Biochemist: The target is a bacterial cold-shock protein: MSKEQGVVKWFNDAKGFGFIQRETGEDVFVHFRAIQGEGYRSLKEGQAVEFVVTTGDKGLQAEEVTKL

The starting antibody Fv, numbered sequentially along each chain, is: VH: QVQLQQSGPRLVRPSQTLSLTCAISGDSVDANLVLWSWIRQSPSRGLEWLGRTFYYVTWINDYAVSVKSRITVNPDTSRNQFTLQLNSVTPEDTALYYCARDNFGLDKEDPSGLYYWGQGTLVTVSS VL: QSALTQPASVSGSPGQSITISCTGTSSDIGRFNDVNWYQQHPDKAPKVLLYEDNKRASGVSSRFSGSKSGNTASLTISGLQAEDQADYHCSSANGDVEAVFGGGTKLTVL

Here is the predicted structure of the unmutated complex.
């Protein structure tokens, strides 16, 4: 799958998940384990990101999430 | 006001499946970003979070690593409830089981935390 | 096992202040892991006292306060009253997004 760009809609550090707003389509779930890079695996509302959308058992998930 | 009413058997034999139900009033099981959780309590382990189900765009589940291979938490929108299934139980699964509602915490007036709990169900696992 | 360490019991007399500690590893308690505190009376479900380390839940007396420094969170109860006799639990999310609880502290008011 090719990578997409989007904007973090919200992310809760204590719960370890959030959602990314895509250019088109439904919001996509992001788990903290999918966040690439060093340091703390967290995102902030409004953060631009690059990611791959995959289909899991429970719907669409973001993988290989990189902060832009 | 949100209320959680638990039901289910209180005695389960080893190797069987523990099944509990939590009926919700005052809220909907598919309310956006409301986390429906199961927690158990025993003298030896104290409070232990087991897992949750919640809806946002799709249904999402998270399970504690210690029970991940044996647990399922399912919503039932038609009956406005959610269930716990814990497979292959042993006496170590004997505990007081609670369902609870956790707020995601997007709104300052609805902060994160386990504010609503069911009444508790003491489940004994023995022969 | 509990990932967060609390003293098994504390005691105090009416009017005194007491503090209950909750210590974890940096992955369980730290700068980014919010700590909640719960009060539990006998035969009842836990009740939220504090969230986000030091914020009081609605209806909770100002006698309850919280703090966090390094890997240790603390609950302080001032002006101790008989109805404060209960079990107290701390919780946080660990680095794997599991909610974790301390082993609980029994507070006795003498």

Structural biologist: The structures are modeled, so every effect on binding is a prediction rather than a measurement.

Biochemist: What do VH F54R, D102G and S112F do?

Structural biologist: Predicted binding is reduced. Originally, VH F54 rests against target F17, while VH D102 forms a salt bridge and VH S112 a hydrogen bond with target K15. The variant cannot be placed reliably, but removing the lysine's polar partners is a plausible cost.

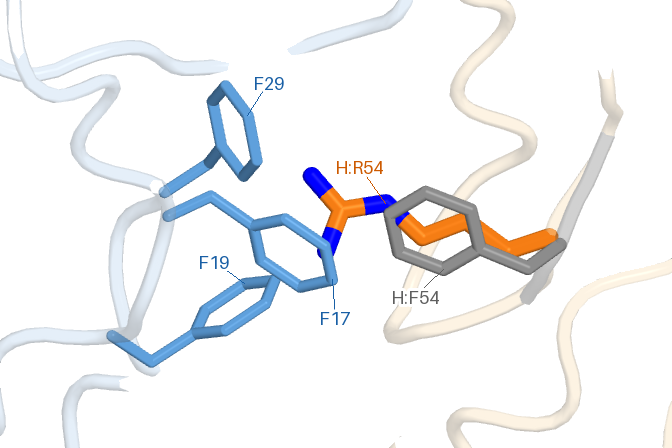
VH F54R overlaid on the earlier pose near target F17, F19 and F29, with the old side chain gray, the new orange and the target blue. Dashes in these pictures mark polar contacts in a single prediction; the text follows the consensus of the predictions, so the two can differ.

Biochemist: And VH L33M and I60L with VL V97D?

Structural biologist: This variant also underperforms in silico. The original residues cover target aromatics: VH L33 meets W10 and F17, VH I60 meets F29, and VL V97 meets F32. Burying a charge there could be costly, though the new pose is too uncertain to tell.

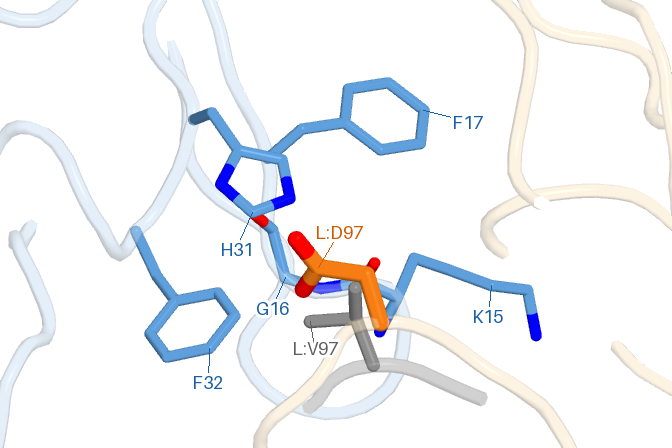
VL V97D overlaid on the earlier pose near target K15, G16 and F32.

Biochemist: What about VH Y55Q and I60F with VL D96N?

Structural biologist: Predicted binding is greatly improved, making this the running best. VH Q55 hydrogen-bonds to target K58, where tyrosine has no lasting contact. VH F60 extends isoleucine's packing from target F29 to H31 and Q61, as a broad ring can. VH D30 also gains a salt bridge to target K58, while VL N96 loses a marginal contact. The VH swaps look influential, but neither is isolated.

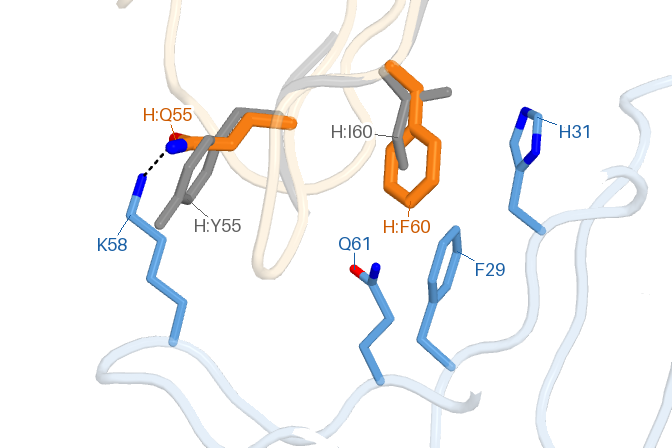
VH I60F and Y55Q near target F29, H31, K58 and Q61, with the old binder overlaid on the new pose.

Biochemist: How do VH D30T and Y56A with VL A99V fare?

Structural biologist: Predicted binding is essentially unchanged, so the running best stays. VH T30 keeps a backbone hydrogen bond to target K58 but loses the salt bridge. VH A56 retains target F29 and gives up F19. VL 99 makes no persistent contact either way.

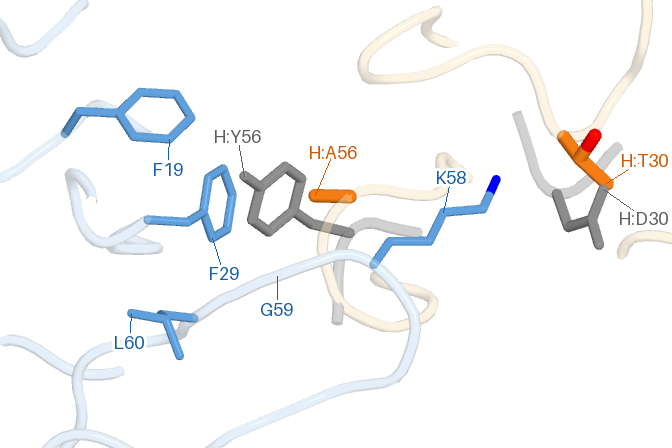
VH Y56A and D30T beside target F19, F29 and K58.

Biochemist: And VH L33A and F60H with VL V97L?

Structural biologist: Predicted affinity is much lower, and no dependable pose emerges. VH L33 and F60 in the running best together cover target F17, F19, F29 and H31, which a short alanine and a more polar histidine may do poorly. VL L97 might also crowd target G16.

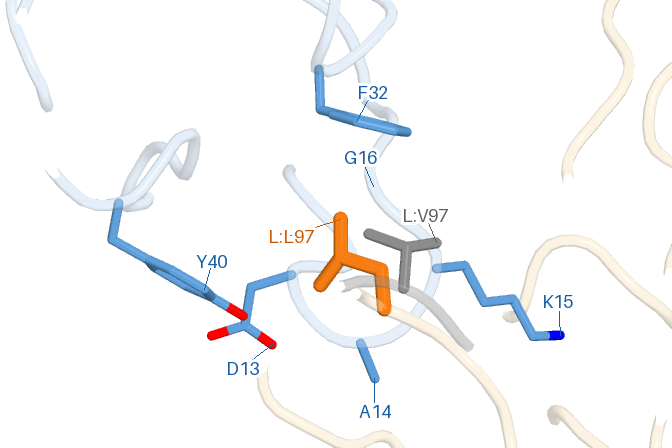
VL V97L beside target K15, G16 and F32.

Biochemist: What comes of VH T58S and F104V with VL D34E?

Structural biologist: The variant outperforms in silico and becomes the running best. VH S58 adds a backbone hydrogen bond to its existing bond with target Q61. VH V104 keeps only target F17, dropping W10, N12 and K15, and VL E34 still touches target A14. VL R31 gains a salt bridge to target D13 as VH D30 loses its own. Better loop seating may outweigh the lost packing.

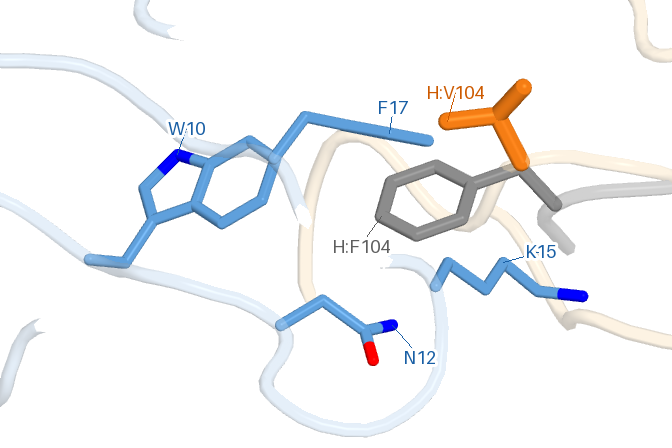
VH F104V beside target W10, N12, K15 and F17.

Biochemist: What about VH V57M alone?

Structural biologist: It is predicted to be severely damaging. Valine fits against target G56, G59, L60 and Q61; methionine loses G59 and L60 and reaches T55. VH S58 also loses its backbone bond to target Q61. The longer side chain seems to disturb a close fit.

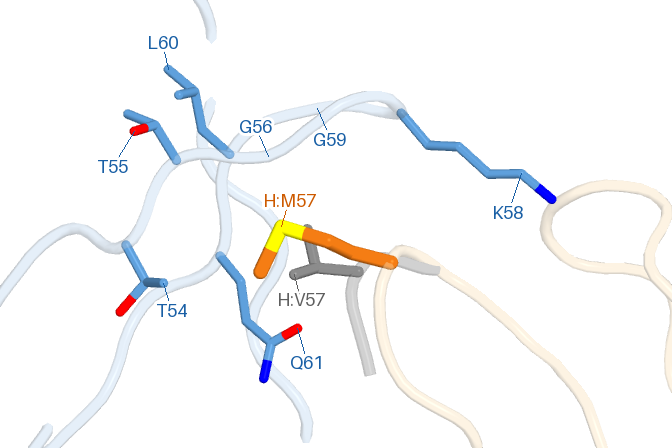
VH V57M beside target T55, G56, G59, L60 and Q61.

Biochemist: And VH F54M, F60Y and G105I?

Structural biologist: Predicted binding is reduced, despite added contacts. VH M54 gains target F29, VH Y60 hydrogen-bonds to target Q61, and VH I105 newly reaches target W10, K15 and F17. However, VH V104 and L106 lose their packing on those rings, so isoleucine may simply displace its neighbors.

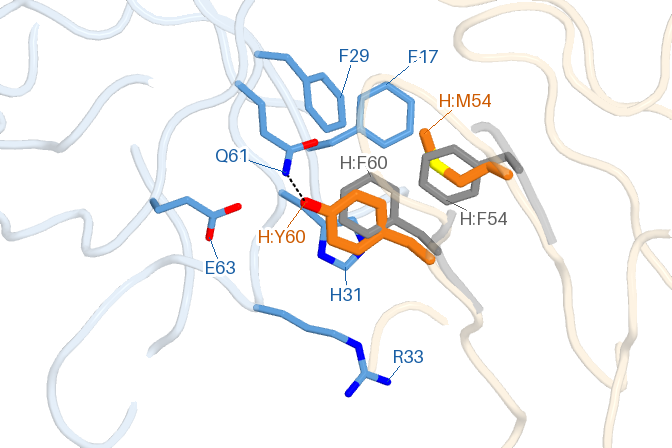
VH F60Y and F54M beside target F17, F29, H31 and Q61.

Biochemist: How about VH Y56L, S58T and L106I?

Structural biologist: They underperform badly in silico. VH L56 trades target F19 and G59 for F17, VH T58 only grazes target Q61 instead of hydrogen-bonding, and VH Q55 loses its bond to target K58. VH I106 still meets target W10, so the trouble probably lies in CDR-H2.

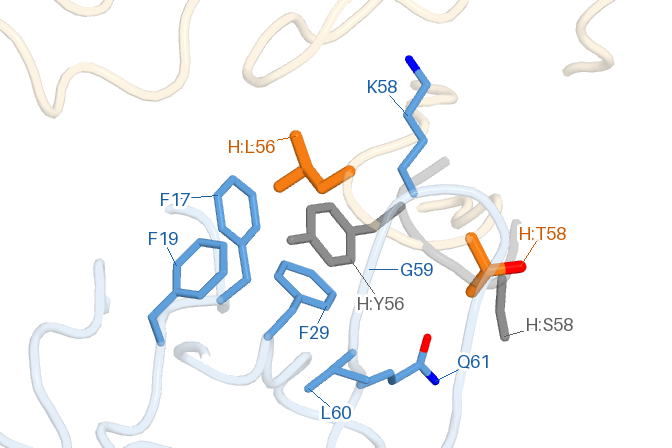
VH Y56L and S58T beside target F17, F19, F29 and Q61.

Biochemist: What happens with VH V57Y, F60I and Y115Q?

Structural biologist: Predicted affinity is lower. VH Y57 gains target F29 and a backbone bond to D57, but leaves G59 and L60. Target Q61 loses both its packing with VH 60 and its hydrogen bonds with VH S58, a likely cost. VH 115 has no steady partner before or after.

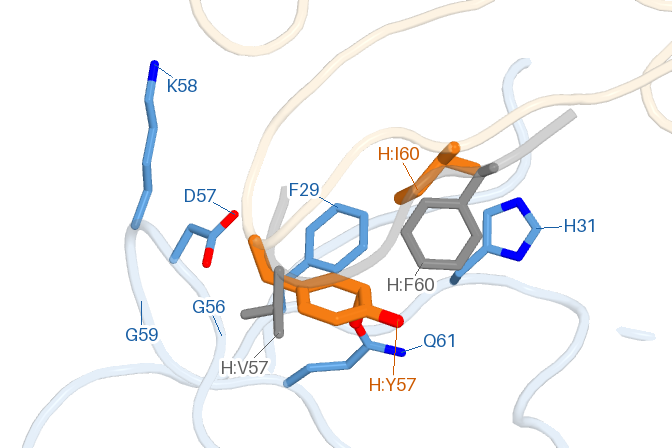
VH V57Y and F60I beside target F29, H31, D57 and Q61.

Biochemist: And VH L33I, V57Y and F60Y?

Structural biologist: Predicted binding is sharply reduced. VH Y57 leaves valine's site and merely brushes target E26 and D27. VH Y60 keeps only target F29, and VH I33 moves from target F19 and F29 to W10 and F17. Hydrogen bonds to target K58 vanish too, suggesting the whole binder shifts.

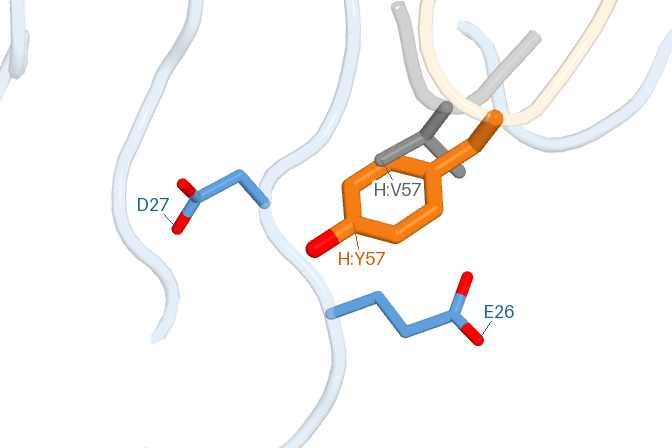
VH V57Y near target E26 and D27, with the old binder overlaid on the new pose.

Biochemist: What does VH Y56L do by itself?

Structural biologist: It is predicted to be damaging. Leucine again trades target F19 and G59 for F17, while VH L33 loses target F19 and F29 and VH S58 loses its backbone bond. The drop is smaller than with VH S58T and L106I included, implying that one or both add harm.

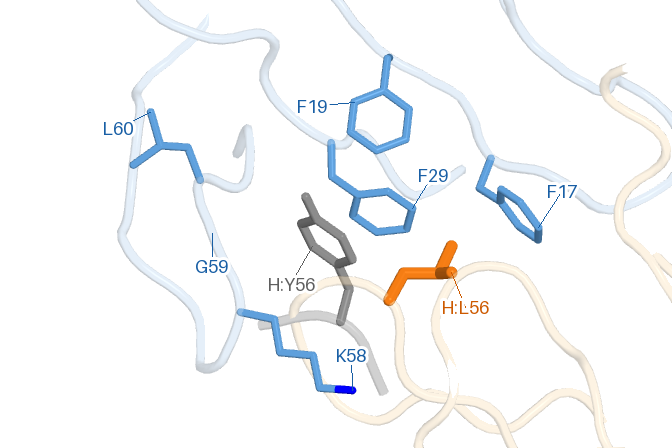
VH Y56L beside target F17, F19, F29 and G59.

Biochemist: How do VH D30Y and L106I with VL R31Y fare?

Structural biologist: They are predicted to be tolerated, without replacing the running best. VH Y30 keeps the backbone bond to target K58, which needs no particular side chain, and VH I106 keeps target W10. VL Y31 loses the salt bridge to target D13, perhaps offset by VH L33 regaining target F17.

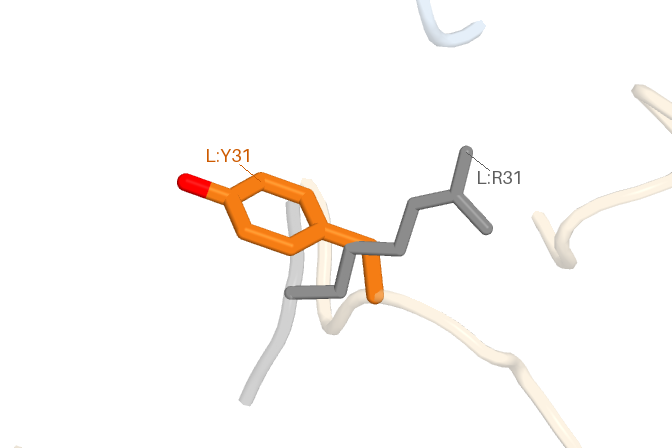
VL R31Y, with the old binder overlaid on the new pose and no target residue close enough to draw.

Biochemist: And VH Y56A by itself?

Structural biologist: Predicted affinity is much higher, giving a new running best. Alanine keeps target F29 and releases F19 and G59. VH D30 exchanges its backbone bond for a salt bridge with target K58, VH Q55 packs against that lysine, and VH L33 shifts toward target F17. Removing bulk may let the loops settle in a way leucine cannot. The earlier neutral variant with this swap has a different background and includes VH D30T, which rules out that salt bridge and may mask the benefit.

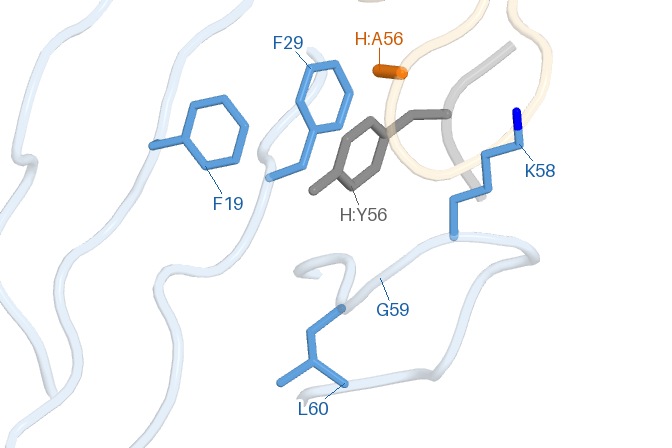
VH Y56A beside target F19, F29, K58 and G59.

Biochemist: What about VH R52V, F54H and D102T?

Structural biologist: Predicted binding is greatly reduced, with no trustworthy placement. In the running best, VH R52 hydrogen-bonds to the backbone of target K15, VH D102 pairs with its charge, and VH F54 touches target F17. Valine and threonine probably cannot hold the lysine that way, though the swaps' effects are not separated.

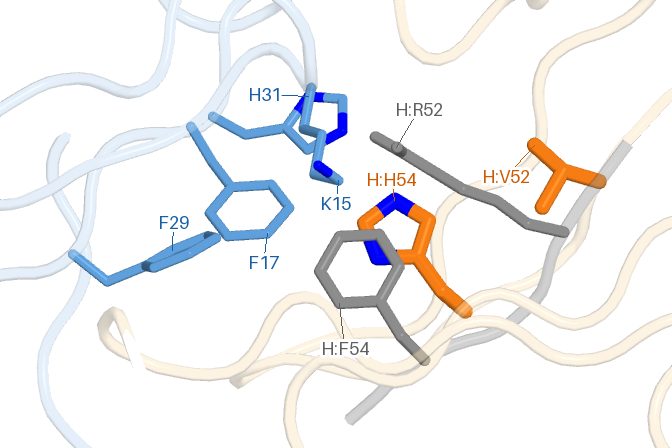
VH F54H and R52V beside target K15, F17, F29 and H31.

Biochemist: Which design is best overall?

Structural biologist: The one carrying VH Y55Q, Y56A, T58S, I60F and F104V with VL D34E and D96N. It far outperforms the start in silico, with a confidently modeled interface: VH: QVQLQQSGPRLVRPSQTLSLTCAISGDSVDANLVLWSWIRQSPSRGLEWLGRTFQAVSWFNDYAVSVKSRITVNPDTSRNQFTLQLNSVTPEDTALYYCARDNVGLDKEDPSGLYYWGQGTLVTVSS VL: QSALTQPASVSGSPGQSITISCTGTSSDIGRFNEVNWYQQHPDKAPKVLLYEDNKRASGVSSRFSGSKSGNTASLTISGLQAEDQADYHCSSANGNVEAVFGGGTKLTVL

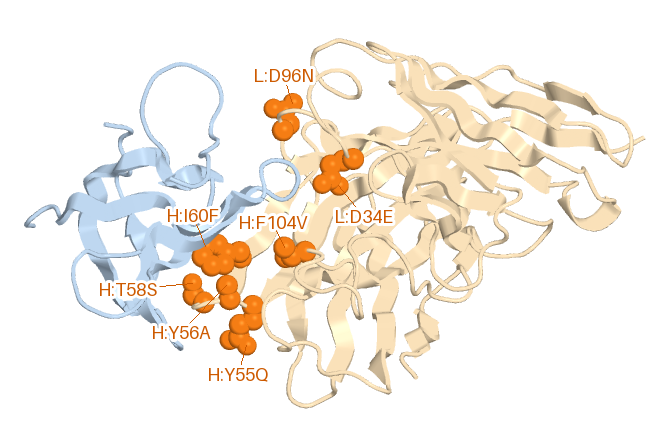
The final complex, with the target pale blue, the binder pale orange and changed side chains as orange spheres.

Biochemist: So what does this target want from a binder?

Structural biologist: The predictions favor hydrophobic cover for its exposed aromatics: VH L33, L35, F54, V104 and L106 over the target's W10 and F17 patch, phenylalanine at VH 60 against target F29 and H31, and VL V97 against target F32.

Around that core, they favor polar partners: VH R52 and D102 for target K15, VH D30 and Q55 for target K58, VH S58 for target Q61, and VH D62 for target R33. CDR-H2 does best with alanine at VH 56 and a compact valine at VH 57, whose backbone pairs with target D57 and K58.

They disfavor leucine at VH 56, bulky residues at VH 57, and combinations that strip target K15 of its partners. Extra contacts do not ensure higher predicted affinity, especially when neighboring residues lose theirs.